Nanobody design against ADP-ribosylation/crystallin J1

The target is the bacterial protein ADP-ribosylation/crystallin J1, possibly a single domain of it, and the binder is a nanobody (VHH).

Target sequence: MTAIRPKTTVLYRPIGRKELDLIAESGFLAFPPRLPGQPIFYPVLNESYATQIARDWNTNDAASGFVGFVTRFRVRSAFLARYEVKTVGGSAHQEYWIPAEDLDEFNQNLDGPIEVIAEFLPRGRSA

Starting nanobody: EVQLVESGGGVVQPGGSLRLSCVASRITSDLNPMAWYRQTPGNQRDWLATIVGRTYKSYADSVKGRFTVSRDNAKNTVYLQMNSLRPEDTALYYCRDVRGDYWGQGTLVTVSS

Co-folded model of the target and the binder:
Amino acid sequence: MTAIRPKTTVLYRPIGRKELDLIAESGFLAFPPRLPGQPIFYPVLNESYATQIARDWNTNDAASGFVGFVTRFRVRSAFLARYEVKTVGGSAHQEYWIPAEDLDEFNQNLDGPIEVIAEFLPRGRSA
Amino acid sequence: EVQLVESGGGVVQPGGSLRLSCVASRITSDLNPMAWYRQTPGNQRDWLATIVGRTYKSYADSVKGRFTVSRDNAKNTVYLQMNSLRPEDTALYYCRDVRGDYWGQGTLVTVSS
Repeated sequence: MTAIRPKTTVLYRPIGRKELDLIAESGFLAFPPRLPGQPIFYPVLNESYATQIARDWNTNDAASGFVGFVTRFRVRSAFLARYEVKTVGGSAHQEYWIPAEDLDEFNQNLDGPIEVIAEFLPRGRSA
Repeated sequence: EVQLVESGGGVVQPGGSLRLSCVASRITSDLNPMAWYRQTPGNQRDWLATIVGRTYKSYADSVKGRFTVSRDNAKNTVYLQMNSLRPEDTALYYCRDVRGDYWGQGTLVTVSS
């Protein structure tokens, strides 16, 4: 039998400064653990959905440091098969709901580094 | 494929300064994170600093306030300015292109009296 290469699914996540700090410390290999009161990790399937959040929500959020980034990453599809895709609102708003207790296993199923594909600052900000 | 070449390592006395350079073989996105690491014999590579885009920089606690990462996109070059060097900063220093997971060969920094 010929070995079959594992298939991966491309996912996205909008993040702020604090989460990017922790991702950088991991060597871009892991998402950080969820904070207390955050039972779900939300990777999204649509780049445009992640972009909307990073541009419009993260840039106005003090906990994000008023910056937004869009990350892109690959996850082994066999791991994701355990979860359903959730459609929240329109058809361009698809995500997985990964329990916080599964996040360590999620990170072990990342294929390659977490990429940064967009950066947003508030429009009125000047240096 | 991107090739990375570090330079600027050498021997310096404690309290001294060095600037390391990392030249990439081609232009990549400025959003592609670039990072500096160092390695001592028998240990894994330690993360030191990351630069993303035009404004994001982050540092390991061990070097914060002493090291500064910067970028000159026109030259496809990332720098690590190292000030107030200590003997424990002696290591092989690497740059990394995070998106492609490419590493340079490393440049040796020795801090000794």

The site spans helical residues R17 to A24, loop residues G27 and F28, strand residues F69 and R72, and the stretch around the E115 to E119 strand. Numbering is sequential along each chain, without an antibody scheme. All structures and outcomes here come from computation, not from measured affinities. Replacements are always in the nanobody, and each trial is compared with the baseline, the best design so far.

Trial 1. P33Y replaces a CDR1 proline that rests against target F28 and V116. The predicted effect is strongly negative. No reliable pose emerges, perhaps because a broad, rigid ring does not fit this hydrophobic spot.

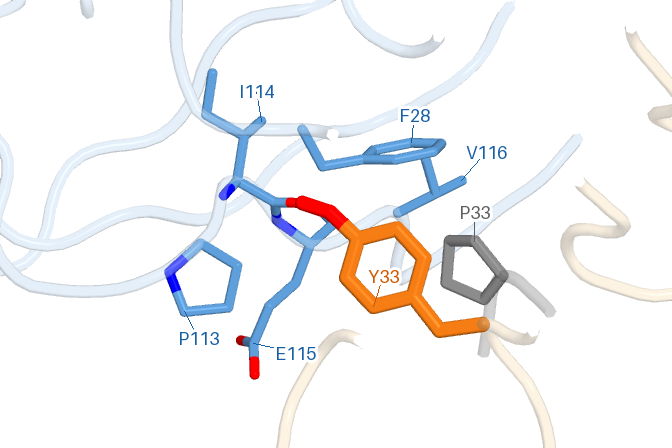
P33Y near target F28 and V116, with the old side chain gray, the new one orange and target residues blue. These views use one predicted model apiece and draw its polar contacts as dashes; the text goes by what most predictions agree on, which may be fewer bonds.

Trial 2. R96Y removes a CDR3 arginine that hydrogen-bonds to the backbone of target G27. The design ranks far worse. The model cannot place it with confidence; tyrosine may be harder to accommodate than a flexible chain.

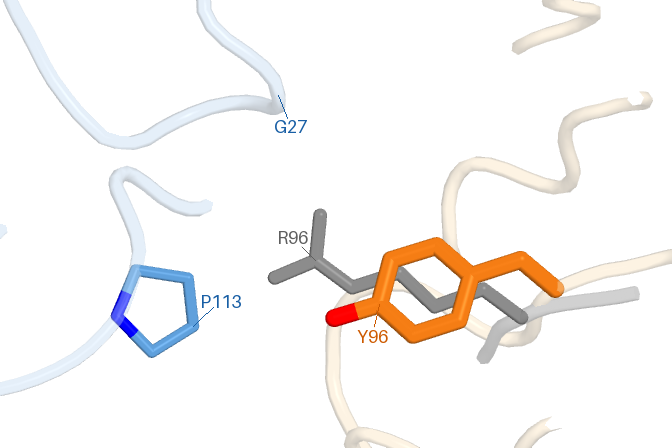
R96Y with target G27 and P113.

Trial 3. V52L lengthens a CDR2 side chain that lies against target V116. This is computed to be favorable and becomes the baseline. L52 reaches target F28 and F69 as well as V116, and binder R99 gains a hydrogen bond to the V116 backbone. Leucine probably fills this hydrophobic patch more completely.

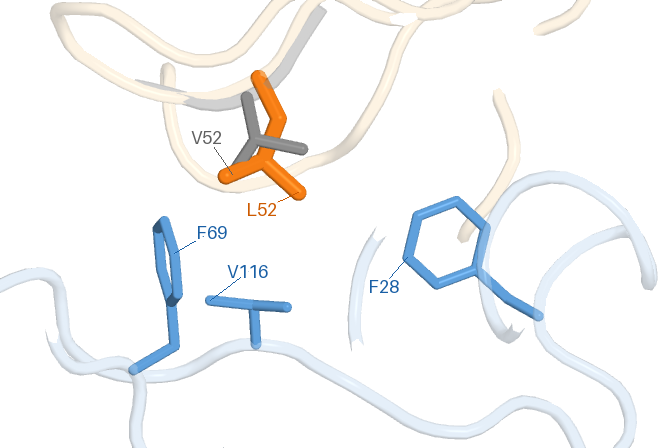
V52L with target F28, F69 and V116.

Trial 4. L31P replaces a CDR1 leucine in contact with target I117 and A118. It is predicted to impair binding severely. No dependable pose is found, possibly because proline restricts the loop backbone and removes its amide hydrogen.

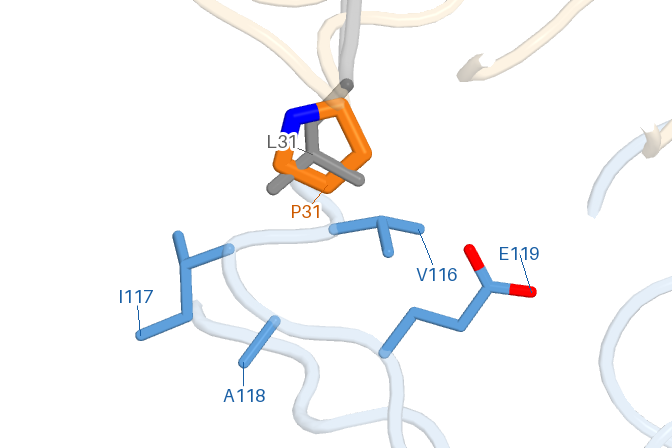
L31P with target V116 to E119.

Trial 5. N32K changes a CDR1 asparagine that has no steady contact with the target. The result ranks far worse. Its pose is uncertain, and the contacts offer no explanation.

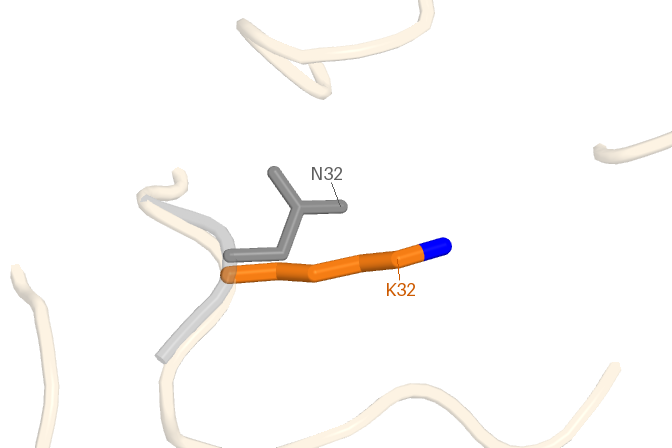
N32K, with no target residue close enough to draw.

Trial 6. T55L+R96M+R99E alters a CDR2 threonine hydrogen-bonded to target E119 and CDR3 arginines that graze G27 and bond to the V116 backbone, respectively. The predicted effect is neutral, so the baseline stays. L55 packs against target F69 and E119 to L121, M96 has no steady partner, and E99 sits near the like-charged E115. Added packing may offset that repulsion.

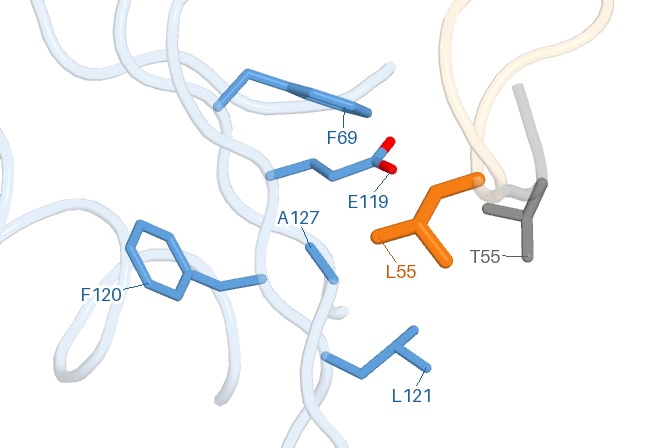
T55L with target F69, E119, F120 and L121.

Trial 7. S58A removes the hydroxyl from a CDR2 serine that only brushes target R17, D21 and A24. It is predicted to improve binding and is carried forward. A58 still skims R17 and D21, while binder L31 loses target A118. These contacts do not explain the gain, though alanine may spare the cost of shielding a hydroxyl from water.

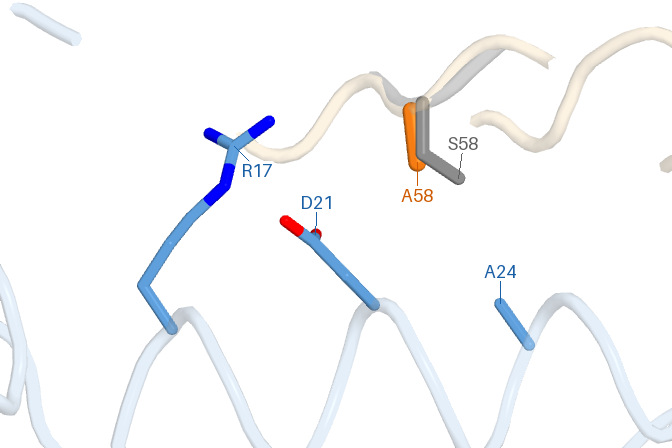
S58A with target R17, D21 and A24.

Trial 8. R99V replaces the CDR3 arginine bonded to the backbone of target V116. The design ranks about the same and is not kept. V99 leans on target E115 instead, suggesting that a positive charge is dispensable here.

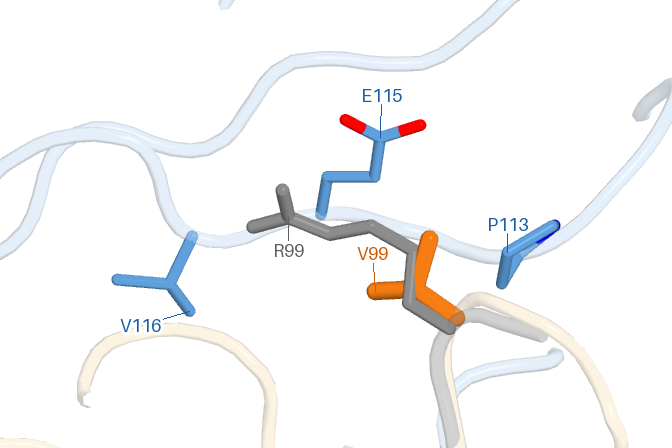
R99V with target P113, E115 and V116.

Trial 9. G53K adds a long, positive side chain to a CDR2 glycine that scarcely meets target E119. This is computed to be highly unfavorable. K53 forms a salt bridge with E119, but binder L52 leaves target F28 and binder Y56 loses its bond to the L20 backbone. With these neighbors, the loop may adapt poorly to losing glycine.

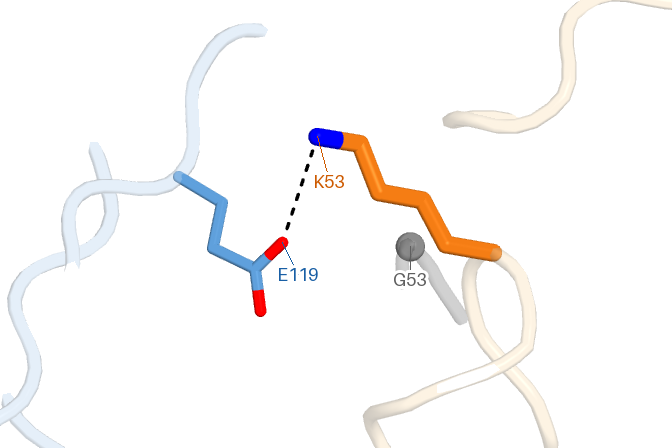
G53K with target E119.

Trial 10. Y56H+R96T+R99K changes the arginines bonded to the target G27 and V116 backbones, plus a CDR2 tyrosine that contacts R17, L20, D21 and F69 and hydrogen-bonds to L20 and D21. The combination ranks far worse. H56 keeps a bond to the D21 side chain but loses R17 and the backbone bonds. T96 has no steady contact, and K99 forms a salt bridge with target E115. A weaker hold on the helix may contribute, but no replacement is isolated.

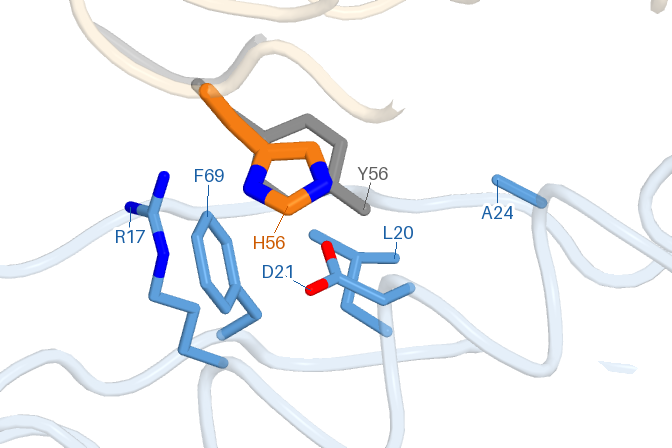
Y56H with target R17, L20, D21 and F69.

Trial 11. N32T puts threonine in place of the CDR1 asparagine, which lacks a steady target partner. The predicted effect is strongly negative. T32 finds no partner either. Binder R99 gains a salt bridge with target E115, but binder R96 and R99 lose their bonds to the target backbone, and framework W47 leaves target A24. The effect seems indirect, perhaps through loop shape.

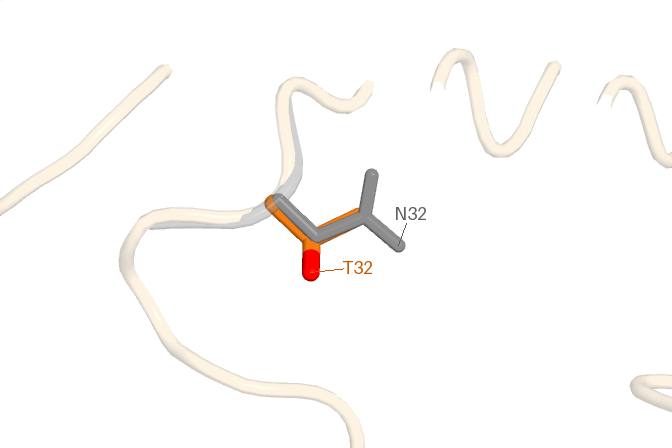
N32T, with no target residue within drawing range.

Trial 12. L31D+Y56F+R96Q replaces the leucine on target I117, the tyrosine bonded to L20 and D21, and the arginine bonded to G27. The set is predicted to impair binding greatly. The nanobody adopts a different pose, with D31 on target W57, F56 on target Y49 and Q52, and Q96 without steady contact. Losing several holds together may disfavor the original site.

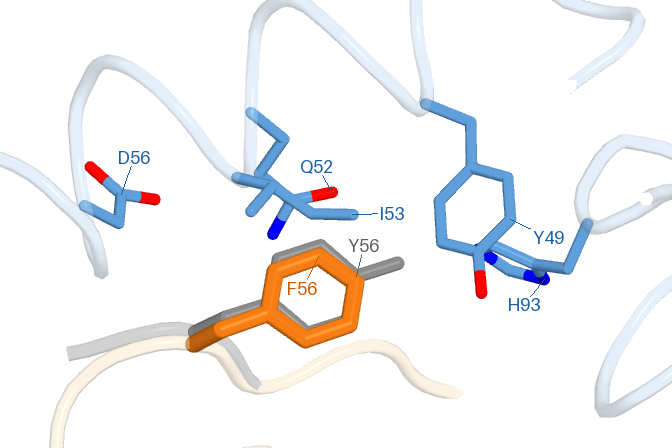
Y56F with target Y49, Q52 and I53, the old binder laid onto the new pose.

Trial 13. Y56F alone removes just the hydroxyl of the tyrosine that lies against target R17, L20, D21 and F69. This is computed to be very unfavorable. F56 keeps that packing and adds A24, but the hydrogen bonds to L20 and D21 disappear. The hydroxyl therefore appears to supply something packing cannot replace.

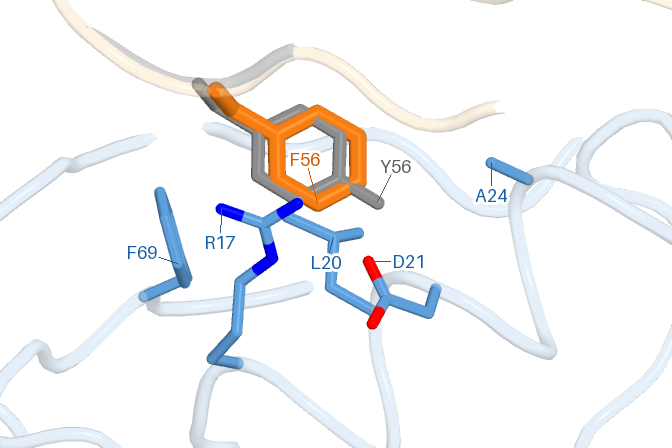
Y56F with target R17, L20, D21, A24 and F69.

Trial 14. G53Y+Y56M+R99F changes the glycine beside target E119, the tyrosine on the helix and the arginine bonded to V116. It ranks far worse. No credible pose results. Methionine cannot make the hydroxyl's bonds, though either new ring could also be responsible.

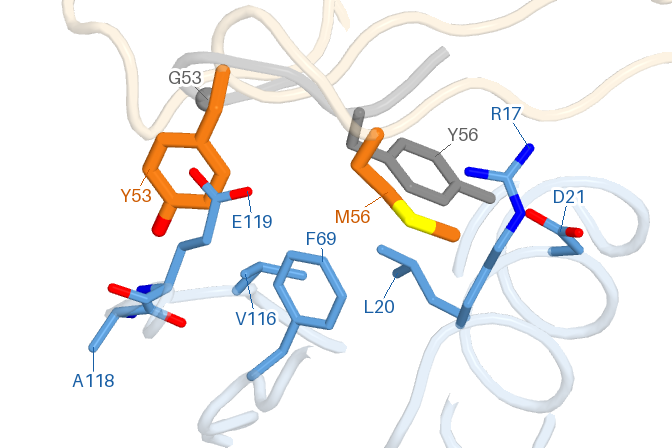
Y56M and G53Y with target R17, L20, D21, F69 and E119.

Trial 15. G53N places a small polar side chain on the glycine that grazes target E119. The predicted effect is sharply negative. N53 hydrogen-bonds to E119, while binder L52 again leaves target F28. As with lysine, a new polar contact seems insufficient in this loop setting.

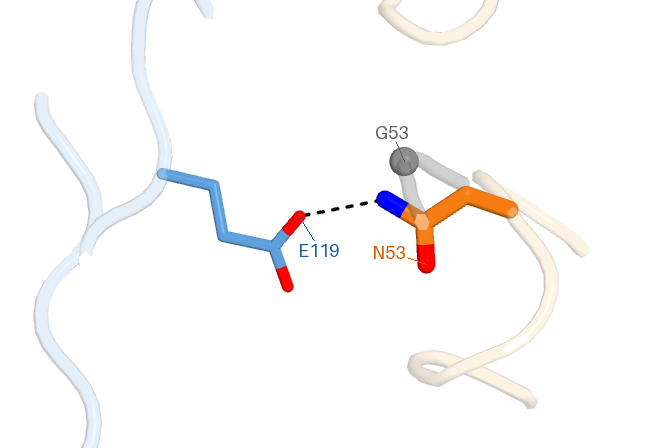
G53N with target E119.

Trial 16. N32T+P33M+G53K alters the asparagine with no steady partner, the proline on target F28 and the glycine near E119. The design ranks better and becomes the baseline. T32 remains without steady contact, and M33 packs on F28 and E115. K53 and binder T55 bond to E119 through backbone atoms, and binder L52 and R54 pack against it. L52 leaves F28 here too, so that loss cannot alone explain the earlier results. N32T and G53K each ranked far worse singly; flexible methionine may allow an arrangement that suits them, but P33M is never tested alone.

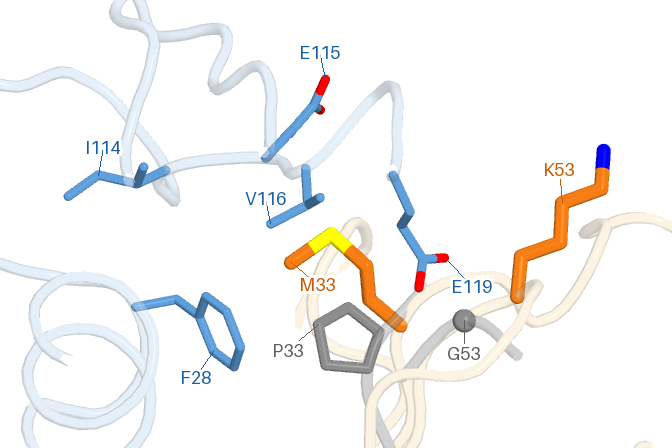
P33M and G53K with target F28, E115, V116 and E119.

Trial 17. T55S+R99V shrinks a threonine that touches target L121 and makes a backbone bond to E119, and an arginine salt-bridged to E115. The pair is predicted to improve binding and is carried forward. S55 has no steady contact, while V99 packs on target I117 and makes a backbone bond to R72. Binder T32 reaches I117, binder W47 moves from E25 to G27 and F28, and binder Y56 loses F69 and the D21 backbone. R99V was neutral earlier, so the gain may reflect T55S, the changed surroundings or both.

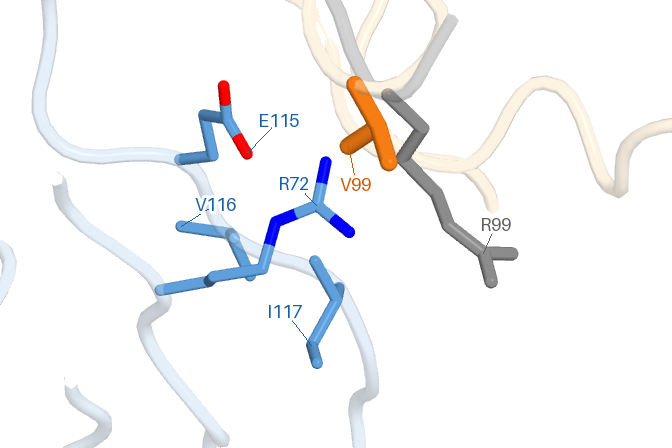
R99V with target R72, E115, V116 and I117, the old binder laid onto the new pose.

Trial 18. T32N+M33T replaces the threonine on target I117 and the methionine on F28, E115 and V116. This is computed to be unfavorable, and the baseline stands. The pose shifts: N32 bonds to the V116 backbone, T33 retains only F28, and binder W47 leaves G27 and F28. New hydrogen bonds apparently fail to make up for the lost packing.

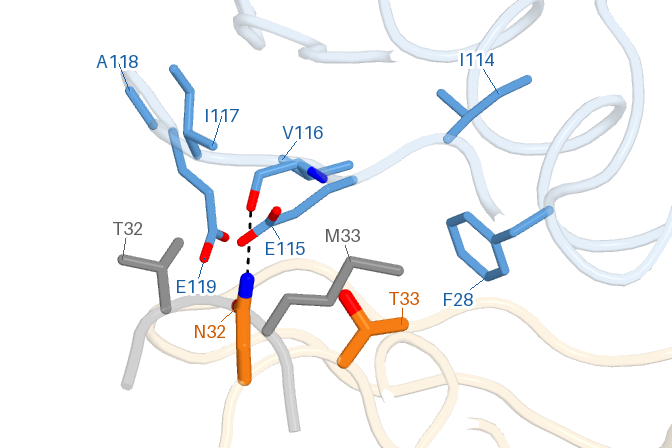
M33T and T32N with target F28 and E115 to I117.

The best design is that of trial 17, carrying N32T+P33M+V52L+G53K+T55S+S58A+R99V. It ranks far better than the start, with a confidently predicted interface.

Final nanobody: EVQLVESGGGVVQPGGSLRLSCVASRITSDLTMMAWYRQTPGNQRDWLATILKRSYKAYADSVKGRFTVSRDNAKNTVYLQMNSLRPEDTALYYCRDVVGDYWGQGTLVTVSS

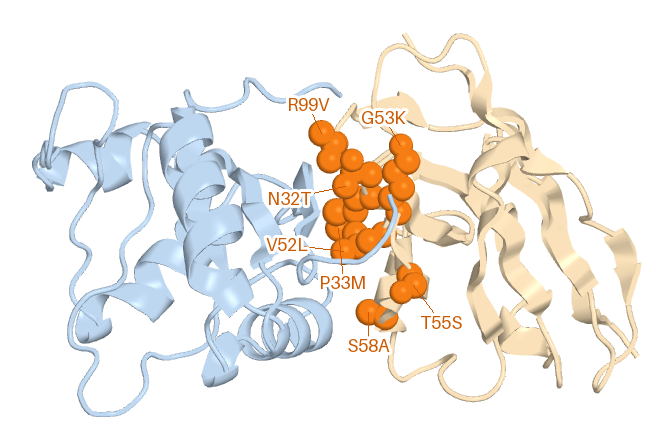
The whole final complex, with the target pale blue, the binder pale orange and side chains that differ from the start as orange spheres.

The predictions favor hydrophobic cover over target F28, F69, V116 and I117. Binder M33, W47, T50 and A58 surround F28, L52 covers F69 and V116, and T32 and V99 meet I117. Of these, only leucine at 52 and alanine at 58 show a gain on their own. At the helix, the predictions favor tyrosine at binder 56, packed against target R17 and L20 and hydrogen-bonded to D21. Target E119 is held through backbone bonds from binder K53 and R54, and salt bridges to E115 or E119 bring no evident advantage.

The predictions argue against proline at binder 31, lysine at 32, tyrosine at 33 or 96, and loss of the hydroxyl at 56. They also disfavor changing 32 or 53 alone: replacements there rank better only when made together and alongside methionine at 33.